# Side-chain replacements in a minibinder against ribosomal protein L23

The target was eukaryotic ribosomal protein L23, a component of the large ribosomal subunit, and the sequence used may represent one domain of it. The site consisted mainly of strands and adjoining loops, where exposed hydrophobic side chains lay beside lysines.

Target sequence: MDAYAIIKKPAVSESSMKKIESENILTFFVDIRANKRQIRQAINKLYNVKCSKVNTVISPLGFKKAFVRMSGENEAMDVANKIGIF

Starting minibinder, 91 residues: MKFLSKKEREKVKKENEDILKESFKYLKKNGVTREQAKFVKGELKDMMGEIGAEVMLSFVNEVLGTNKKSLKDFSDDEIIEALKKLIDKYV

Here is the predicted structure of the unmutated complex.
């Protein structure tokens, strides 16, 4: 499954926007079948950034969110601006 | 949130529609529960965002023949009924 099929869209909500500043975390809706390794690789490929940690949650409706913490010198706010979330 | 152009809003709306249609397939496989109805009413907006909640509201209004302004205006039983009808319509 290629990176564009795994990463569906950035999650844009008040809580996800707070995580960008406070936790250096970007949040995405991802394919429910995608595991953390596939998500990490997809983010690296699409945005050329390194991820220190990926957490996922599946909603009661069966869609999956991925919380992707940027590592090293990568700032989630800079990536969000490049993606056009703001 | 930032201002979205008409085209950007339509793109986000379509993306949310696709996500929710996949959710209906999940619900067909796993069943429709009261917990899901409570999630739709109380937590969906926080999890999907305002446009995503508006898309779900439009789906629910369409299948129930209603014109309510918020998902919170529906009972749990009405949301359960709507989800079952949405499964039948889109899956």
């Amino acid at each position: 499954m290629d990176a564009y099929a795994i990463i569906k869209k950035p999650a844009v909500s008040e809580s996800s926007m707070k995580k960008i500043e406070s936790e250096n975390i970007l949040t995405f809706f991802v394919d429910i079948r995608a595991n953390k390794r596939q998500i990490r690789q997809a983010i690296n490929k699409l945005y050329n950034v390194k991820c220190s940690k990926v957490n996922t949650v599946i909603s009661p409706l069966g869609f999956k969110k991925a919380f992707v913490r940027m590592s090293g010198e990568n700032e989630a706010m800079d990536v969000a601006n490049k993606i056009g979330i703001f | 949130m930032k201002f979205l152009s008409k085209k950007e809003r339509e793109k986000v709306k379509k993306e949310n529609e696709d996500i929710l249609k996949e959710s209906f397939k999940y619900l067909k496989k796993n069943g429709v529960t009261r917990e899901q109805a409570k999630f739709v009413k109380g937590e969906l907006k926080d999890m999907m965002g305002e446009i995503g909640a508006e898309v779900m509201l439009s789906f629910v209004n369409e299948v129930l023949g209603t014109n309510k302004k918020s998902l919170k205006d529906f009972s749990d039983d009405e949301i359960i009924e709507a989800l079952k009808k949405l499964i039948d319509k889109y899956v």

In the starting design, binder helices 1 and 2 and the loop after them covered target Phe29, Pro60, Leu61 and Phe63 and reached target Lys9 and Lys65. All structures and binding effects described here, however plausible, were computed rather than measured.

## 1. Mutant K2I, F39R, D46E, G49L

Binder Phe39 in helix 2 lay against target Ser59, Pro60, Leu61 and Phe63. In the binder's loops, Lys2 touched target Phe86, while Asp46 and Gly49 grazed the region of target Ser13. The mutant scored far below the starting design and could not be placed reliably on the target. Putting arginine on a hydrophobic patch was a likely cause, although its effect was not isolated.

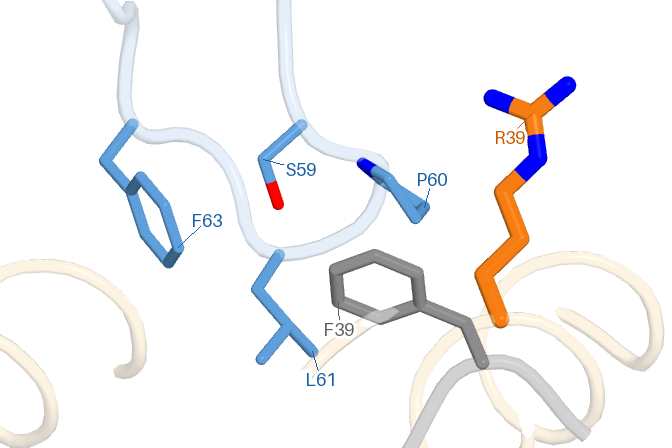
F39R is shown with the old side chain in gray, the new one in orange, and target Ser59, Pro60, Leu61 and Phe63 in blue. Each close-up shows one of several predicted models, with close polar atoms joined by dashes; the text goes by what most predictions agree on, which may be fewer bonds.

## 2. Mutant E15M, E22L, S23E, Y26F

Along binder helix 1, Glu15 touched target Lys9, Glu22 had no regular partner, Ser23 hydrogen-bonded to the backbone of target Leu61, and Tyr26 covered target Leu61 and Gly62. Computed binding went down sharply, and no dependable binding mode emerged. A glutamate may have fitted poorly in the serine's place, but any of the replacements could have contributed.

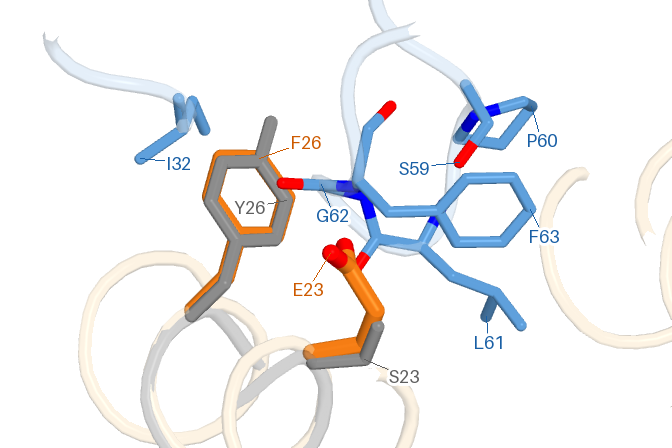
Y26F and S23E are overlaid on the earlier design's pose, near target Ile32 and Ser59 to Phe63.

## 3. Mutant F39L, V40S

Binder Phe39 and Val40, neighbors in helix 2, both rested on target Leu61, with the ring also reaching target Ser59, Pro60 and Phe63. The calculation disfavored the pair and left the binder's position uncertain. Together, the smaller side chains probably offered too little hydrophobic surface.

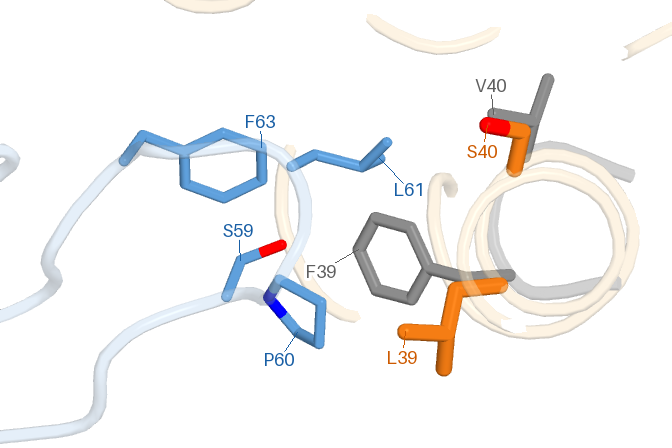
F39L and V40S are shown with target Ser59, Pro60, Leu61 and Phe63.

## 4. Mutant R34K, E35K, Q36H, K72L

Binder Gln36 in helix 2 touched target Pro60 and Leu61 and hydrogen-bonded to the proline's backbone. Binder Arg34, Glu35 and the loop residue Lys72 made no consistent target contact. Computed binding was essentially unchanged, so the starting design was retained. His36 preserved the packing without the hydrogen bond, suggesting that the bond was dispensable.

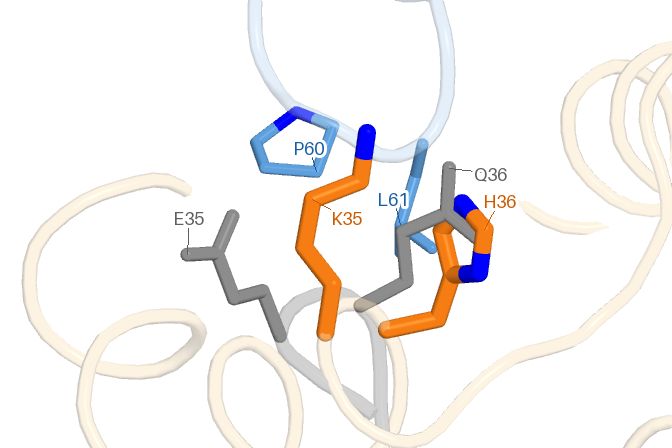
Q36H and E35K are shown with target Pro60 and Leu61.

## 5. Mutant Q36L

This replacement removed the binder amide that bonded to target Pro60. The mutant scored about level with the starting design and was not kept. Leu36 still lay on target Pro60 and Leu61, and the latter gained a contact with binder Met56 while losing that with Val40. Packing again appeared sufficient at position 36.

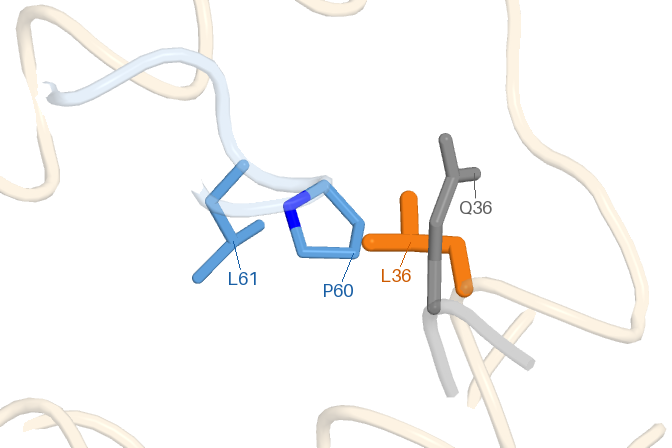
Q36L is shown beside target Pro60 and Leu61.

## 6. Mutant S23M, M47E

Binder Ser23 bonded to the backbone of target Leu61, and Met47, in the loop after helix 2, spanned target Val57, Ser59, Phe63 and Lys65. The replacements were predicted to impair binding. With no reliable complex to inspect, either the lost serine hydroxyl or the lost methionine packing could have been responsible.

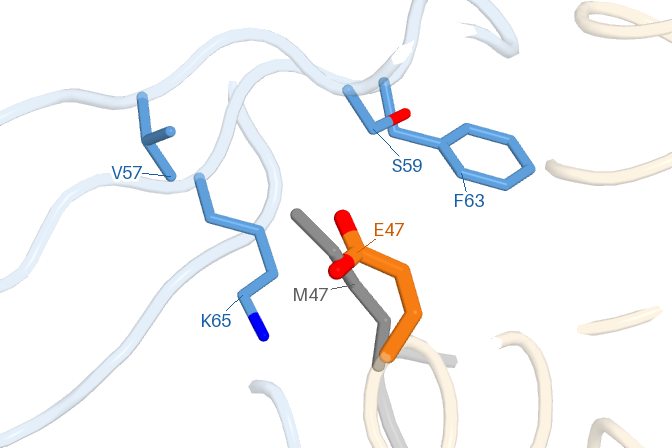
M47E is shown with target Val57, Ser59, Phe63 and Lys65.

## 7. Mutant I19S, Y26F, V40Y, M47K

Binder Ile19 in helix 1 sat against target Lys9, Phe29 and Phe63. Binder Tyr26 and Val40 touched target Leu61, and Met47 reached target Lys65. The calculation strongly disfavored the mutant and found no convincing placement. Lost hydrophobic contact at position 19, crowding at 40 and charge repulsion at 47 were all plausible causes.

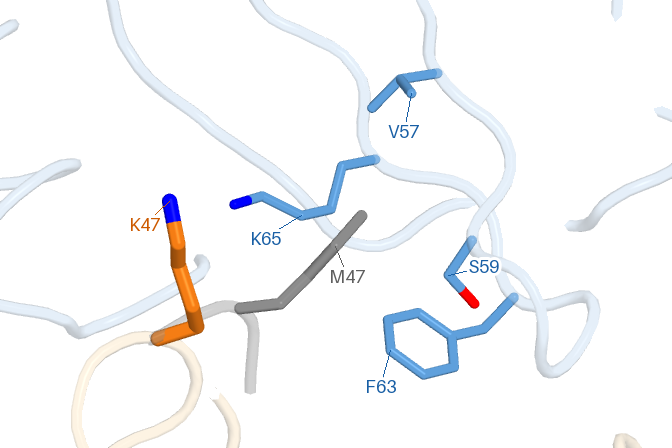
M47K is overlaid on the earlier design's pose, near target Val57, Ser59, Phe63 and Lys65.

## 8. Mutant M47E

Binder Met47, which spanned target Val57, Ser59, Phe63 and Lys65, was replaced alone. Computed binding held roughly steady, and the starting design remained the best so far. Glu47 formed a salt bridge with target Lys65 that apparently offset the lost packing. This pointed to S23M as the likely liability in mutant 6.

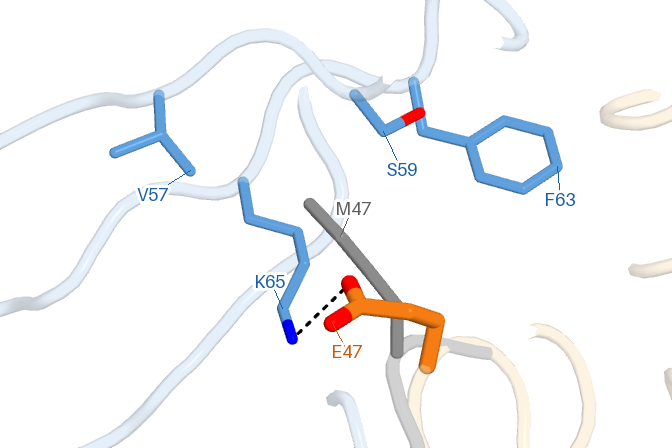
M47E is shown beside target Val57, Ser59, Phe63 and Lys65.

## 9. Mutant F24L

Binder Phe24 in helix 1 had no lasting contact with the target. Its replacement was predicted to leave binding about the same and was not adopted. Leu24 likewise stayed out of the interface, which probably explained the indifference.

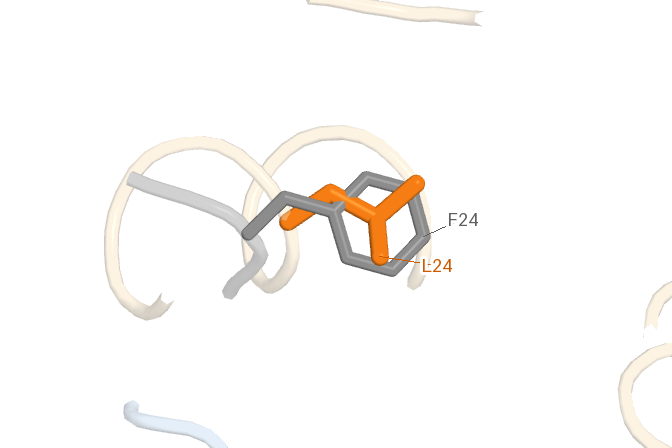
F24L is shown with no target residue close enough to draw.

## 10. Mutant S23L, M47W

Binder Ser23 met target Leu61, while Met47 lay over target Phe63 and its neighbors. The mutant scored below the starting design, and its docking was uncertain. Like the earlier replacements of Ser23, this suggested a need for a small hydrogen-bonding residue, although the bulky tryptophan could also have interfered.

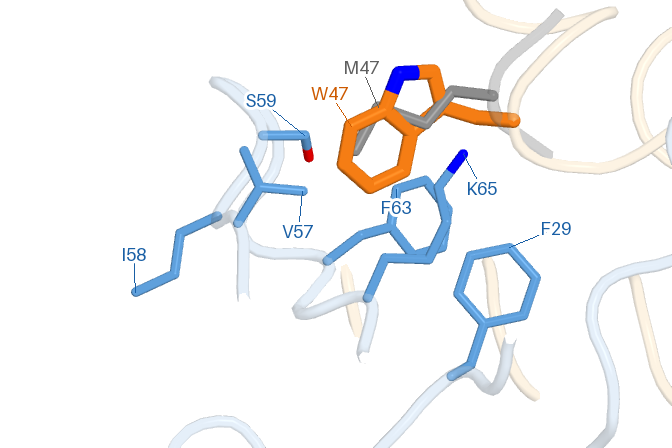
M47W is shown with target Phe29, Val57, Ile58, Ser59, Phe63 and Lys65.

## 11. Mutant E22D

Binder Glu22 in helix 1 lacked a regular target partner. Shortening it left computed binding much as before, and the replacement was not kept. Asp22 did form a salt bridge with target Lys8, but exposed ion pairs compete with water, which may have limited the benefit.

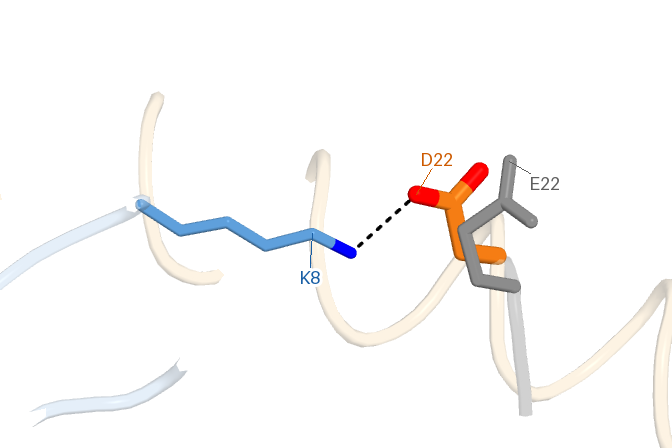
E22D is shown beside target Lys8.

## 12. Mutant L20G, V40I

Binder Leu20 in helix 1 only brushed target Leu61, whereas Val40 in helix 2 rested against it. Computed binding went down, with no well-defined complex. Glycine may have destabilized the helix, or isoleucine may have crowded the target leucine.

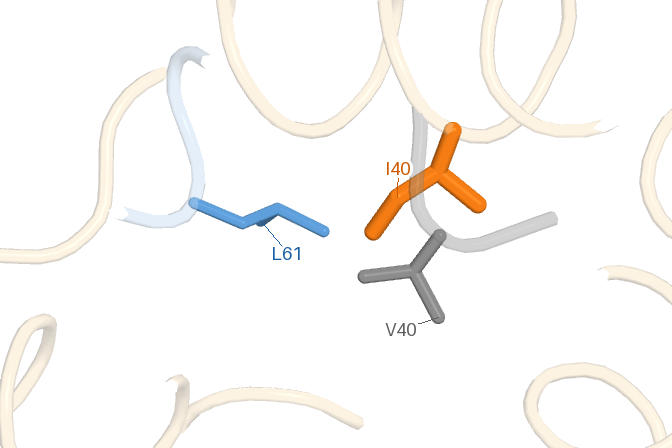
V40I is shown beside target Leu61.

## 13. Mutant D46E

The binder loop residue Asp46 made glancing contact with target Ser13 and Ser15. The calculation neither favored nor disfavored its replacement, so the starting design stood. Glu46 remained just as marginal to those serines, and the extra length seemed to add little.

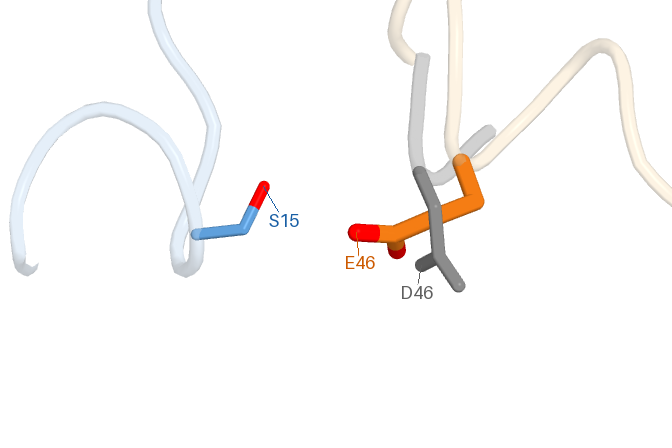
D46E is shown beside target Ser15.

## 14. Mutant M1L, E8K, E35R, M47E

Binder Met1 touched target Met17, and Met47 spanned target Val57, Ser59, Phe63 and Lys65. Binder Glu8 in helix 1 and Glu35 in helix 2 had no consistent target partners. The mutant scored above the starting design and became the best design so far, carrying all four replacements forward.

The binder's new Lys8 lay against target Phe86 and hydrogen-bonded to the backbone of target Gly84 and Phe86, where oxygen atoms could suit a positive side chain. Binder Arg35 reached target Pro60, Glu47 made a salt bridge and a backbone hydrogen bond with target Lys65, and Leu1 only grazed target Met17. Since M47E alone had been neutral, the added contacts at positions 8 and 35 were plausible contributors, though neither was isolated.

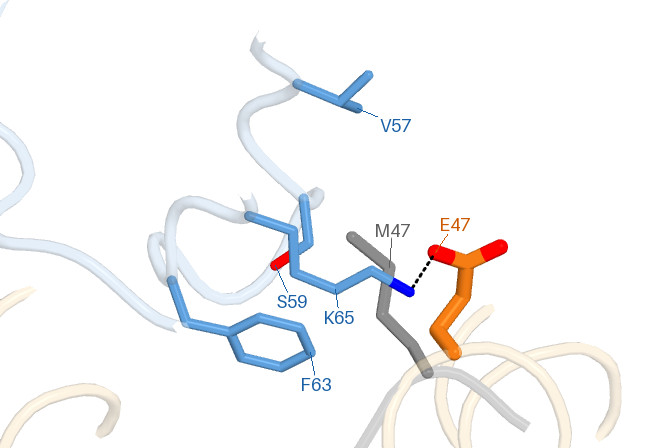
M47E is shown with target Val57, Ser59, Phe63 and Lys65.

## 15. Mutant L27M

Binder Leu27 in helix 1 helped enclose target Leu61. The replacement was predicted to impair binding relative to mutant 14. Met27 still touched that leucine, but target Phe63 lost its contact with binder Phe39, while binder Glu47 settled against target Phe63 and Lys65. The unbranched methionine may have shifted the hydrophobic cluster into a poorer fit.

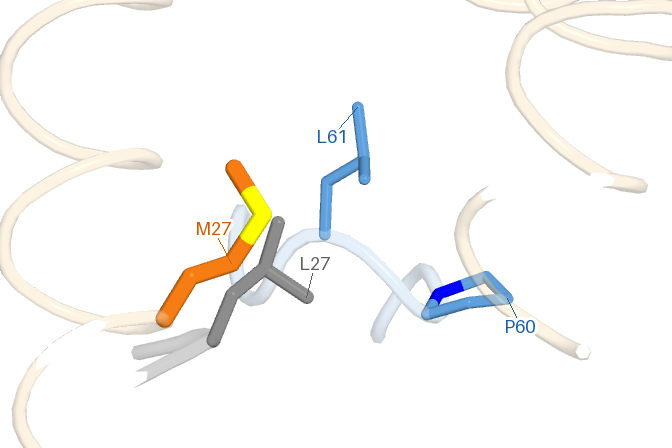
L27M is shown with target Pro60 and Leu61.

## 16. Mutant D18E, D46E

Binder Asp18 in helix 1 had no persistent target contact, and Asp46 just brushed target Ser15. Computed binding went up by a large margin over mutant 14, and both replacements were kept. Glu18 still lacked a regular partner, and Glu46 only skimmed target Ser13 and Ser15, so the contacts did not explain the gain. D46E had been neutral in the starting design, leaving D18E, the combination or the altered background as possible causes.

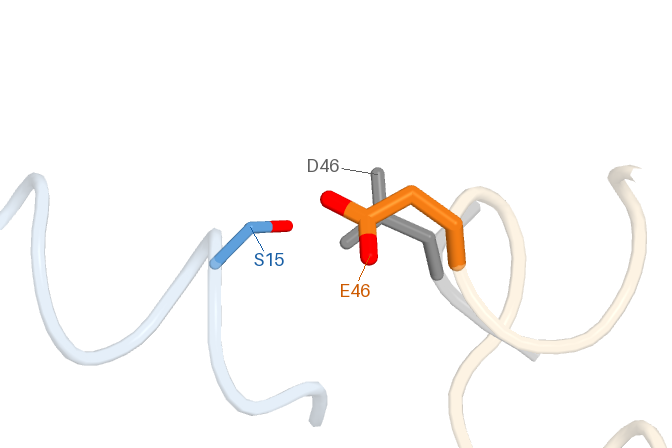
D46E is shown near target Ser15.

## 17. Mutant E15D

Binder Glu15 in helix 1 rested against target Lys9. The calculation favored the mutant over mutant 16, making it the best design so far. Asp15 kept the contact and added a salt bridge, probably because the shorter side chain positioned its carboxylate better. The gain came despite like charges drawing close: binder Lys11 with target Lys9, and binder Glu50 with target Glu14.

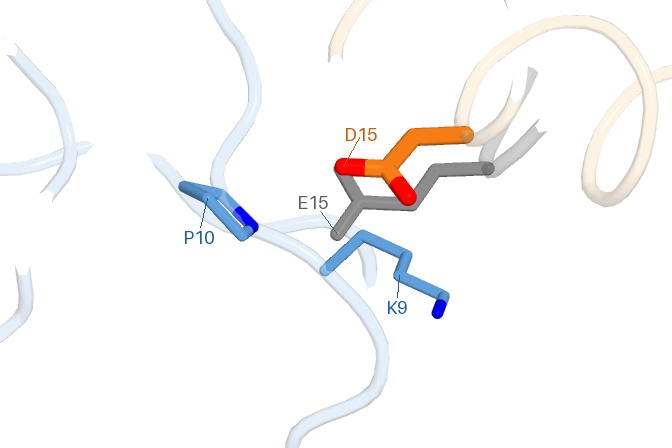
E15D is shown with target Lys9 and Pro10.

## 18. Mutant D15F, Q36K, F39K, E50D

Binder Asp15 paired with target Lys9, Gln36 and Phe39 covered the target's Pro60 and Leu61 loop, and Glu50 in helix 3 hydrogen-bonded to the backbone of target Glu14. The mutant scored far below mutant 17. Phe15 touched the lysine without a salt bridge, the new Lys36 and Lys39 retained only target Pro60, and Asp50 disengaged. A new hydrogen bond from binder Glu46 to target Ser15 apparently could not offset the lost pairing and hydrophobic cover.

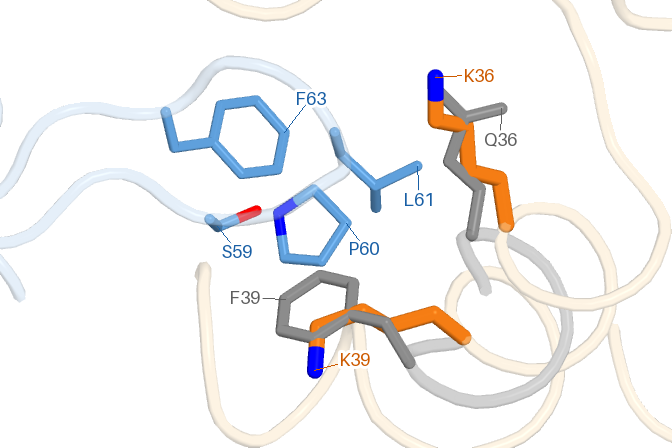
F39K and Q36K are shown with target Ser59, Pro60, Leu61 and Phe63.

## 19. Mutant D15G, E18D, Y26W, E50R

In the best design so far, binder Asp15 and Glu18 both formed salt bridges with target Lys9. Binder Tyr26 covered target Leu61 and Gly62, and Glu50 bonded to the backbone of target Glu14. The replacements were predicted to impair binding severely. Gly15 scarcely reached the lysine, and Asp18 and Arg50 had no regular partners. These losses, perhaps with a helix loosened by glycine, seemed to outweigh new contacts from binder Trp26 to target Ile32 and binder Glu46 to target Ser15.

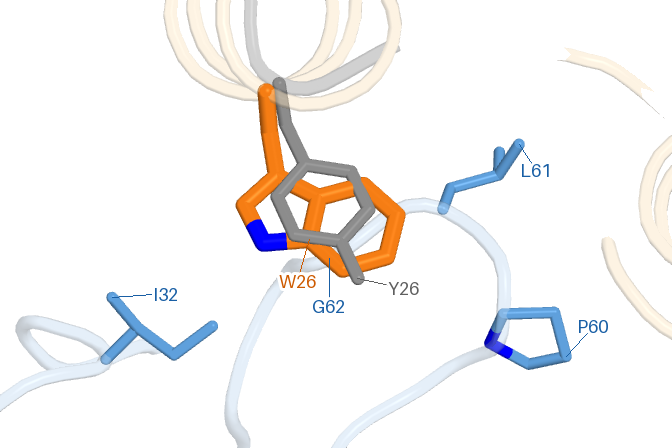
Y26W is shown with target Ile32, Pro60, Leu61 and Gly62.

## The final design and what the predictions favored

Mutant 17 was the best overall and scored far above the starting design. It carried M1L, E8K, E15D, D18E, E35R, D46E and M47E.

Final sequence: LKFLSKKKREKVKKDNEEILKESFKYLKKNGVTRRQAKFVKGELKEEMGEIGAEVMLSFVNEVLGTNKKSLKDFSDDEIIEALKKLIDKYV

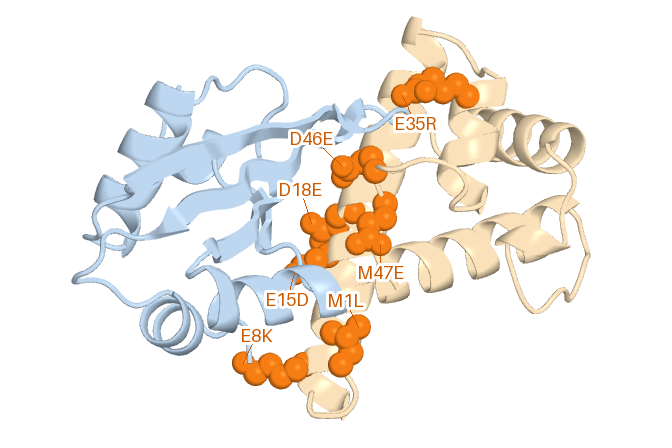
The final complex is shown with the target in pale blue, the binder in pale orange, and side chains that differ from the start as orange spheres.

The predictions favored preserving the largely hydrophobic center formed by binder Ile19, Tyr26, Leu27, Phe39, Val40 and Met48 around target Phe29, Leu61 and Phe63, with the small Ser23 bonding to the target backbone. Every mutant that replaced binder Ser23, Tyr26, Phe39 or Val40 was disfavored, although each contained several replacements, and L27M lowered computed binding on its own. Binder position 36 tolerated histidine or leucine, and position 47 accepted either methionine packing or a glutamate facing target Lys65.

Around this center, the predictions favored complementary polar groups. Aspartate at binder position 15, opposite target Lys9, had the clearest support. Glutamates at binder positions 18 and 46, and a lysine at position 8 reaching the end of the target chain, were favored only within combinations. The changes to avoid, as far as the combined replacements revealed them, were positive charge at position 39, larger side chains at 23, glycine within helix 1, and removal of the acidic partners of target Lys9.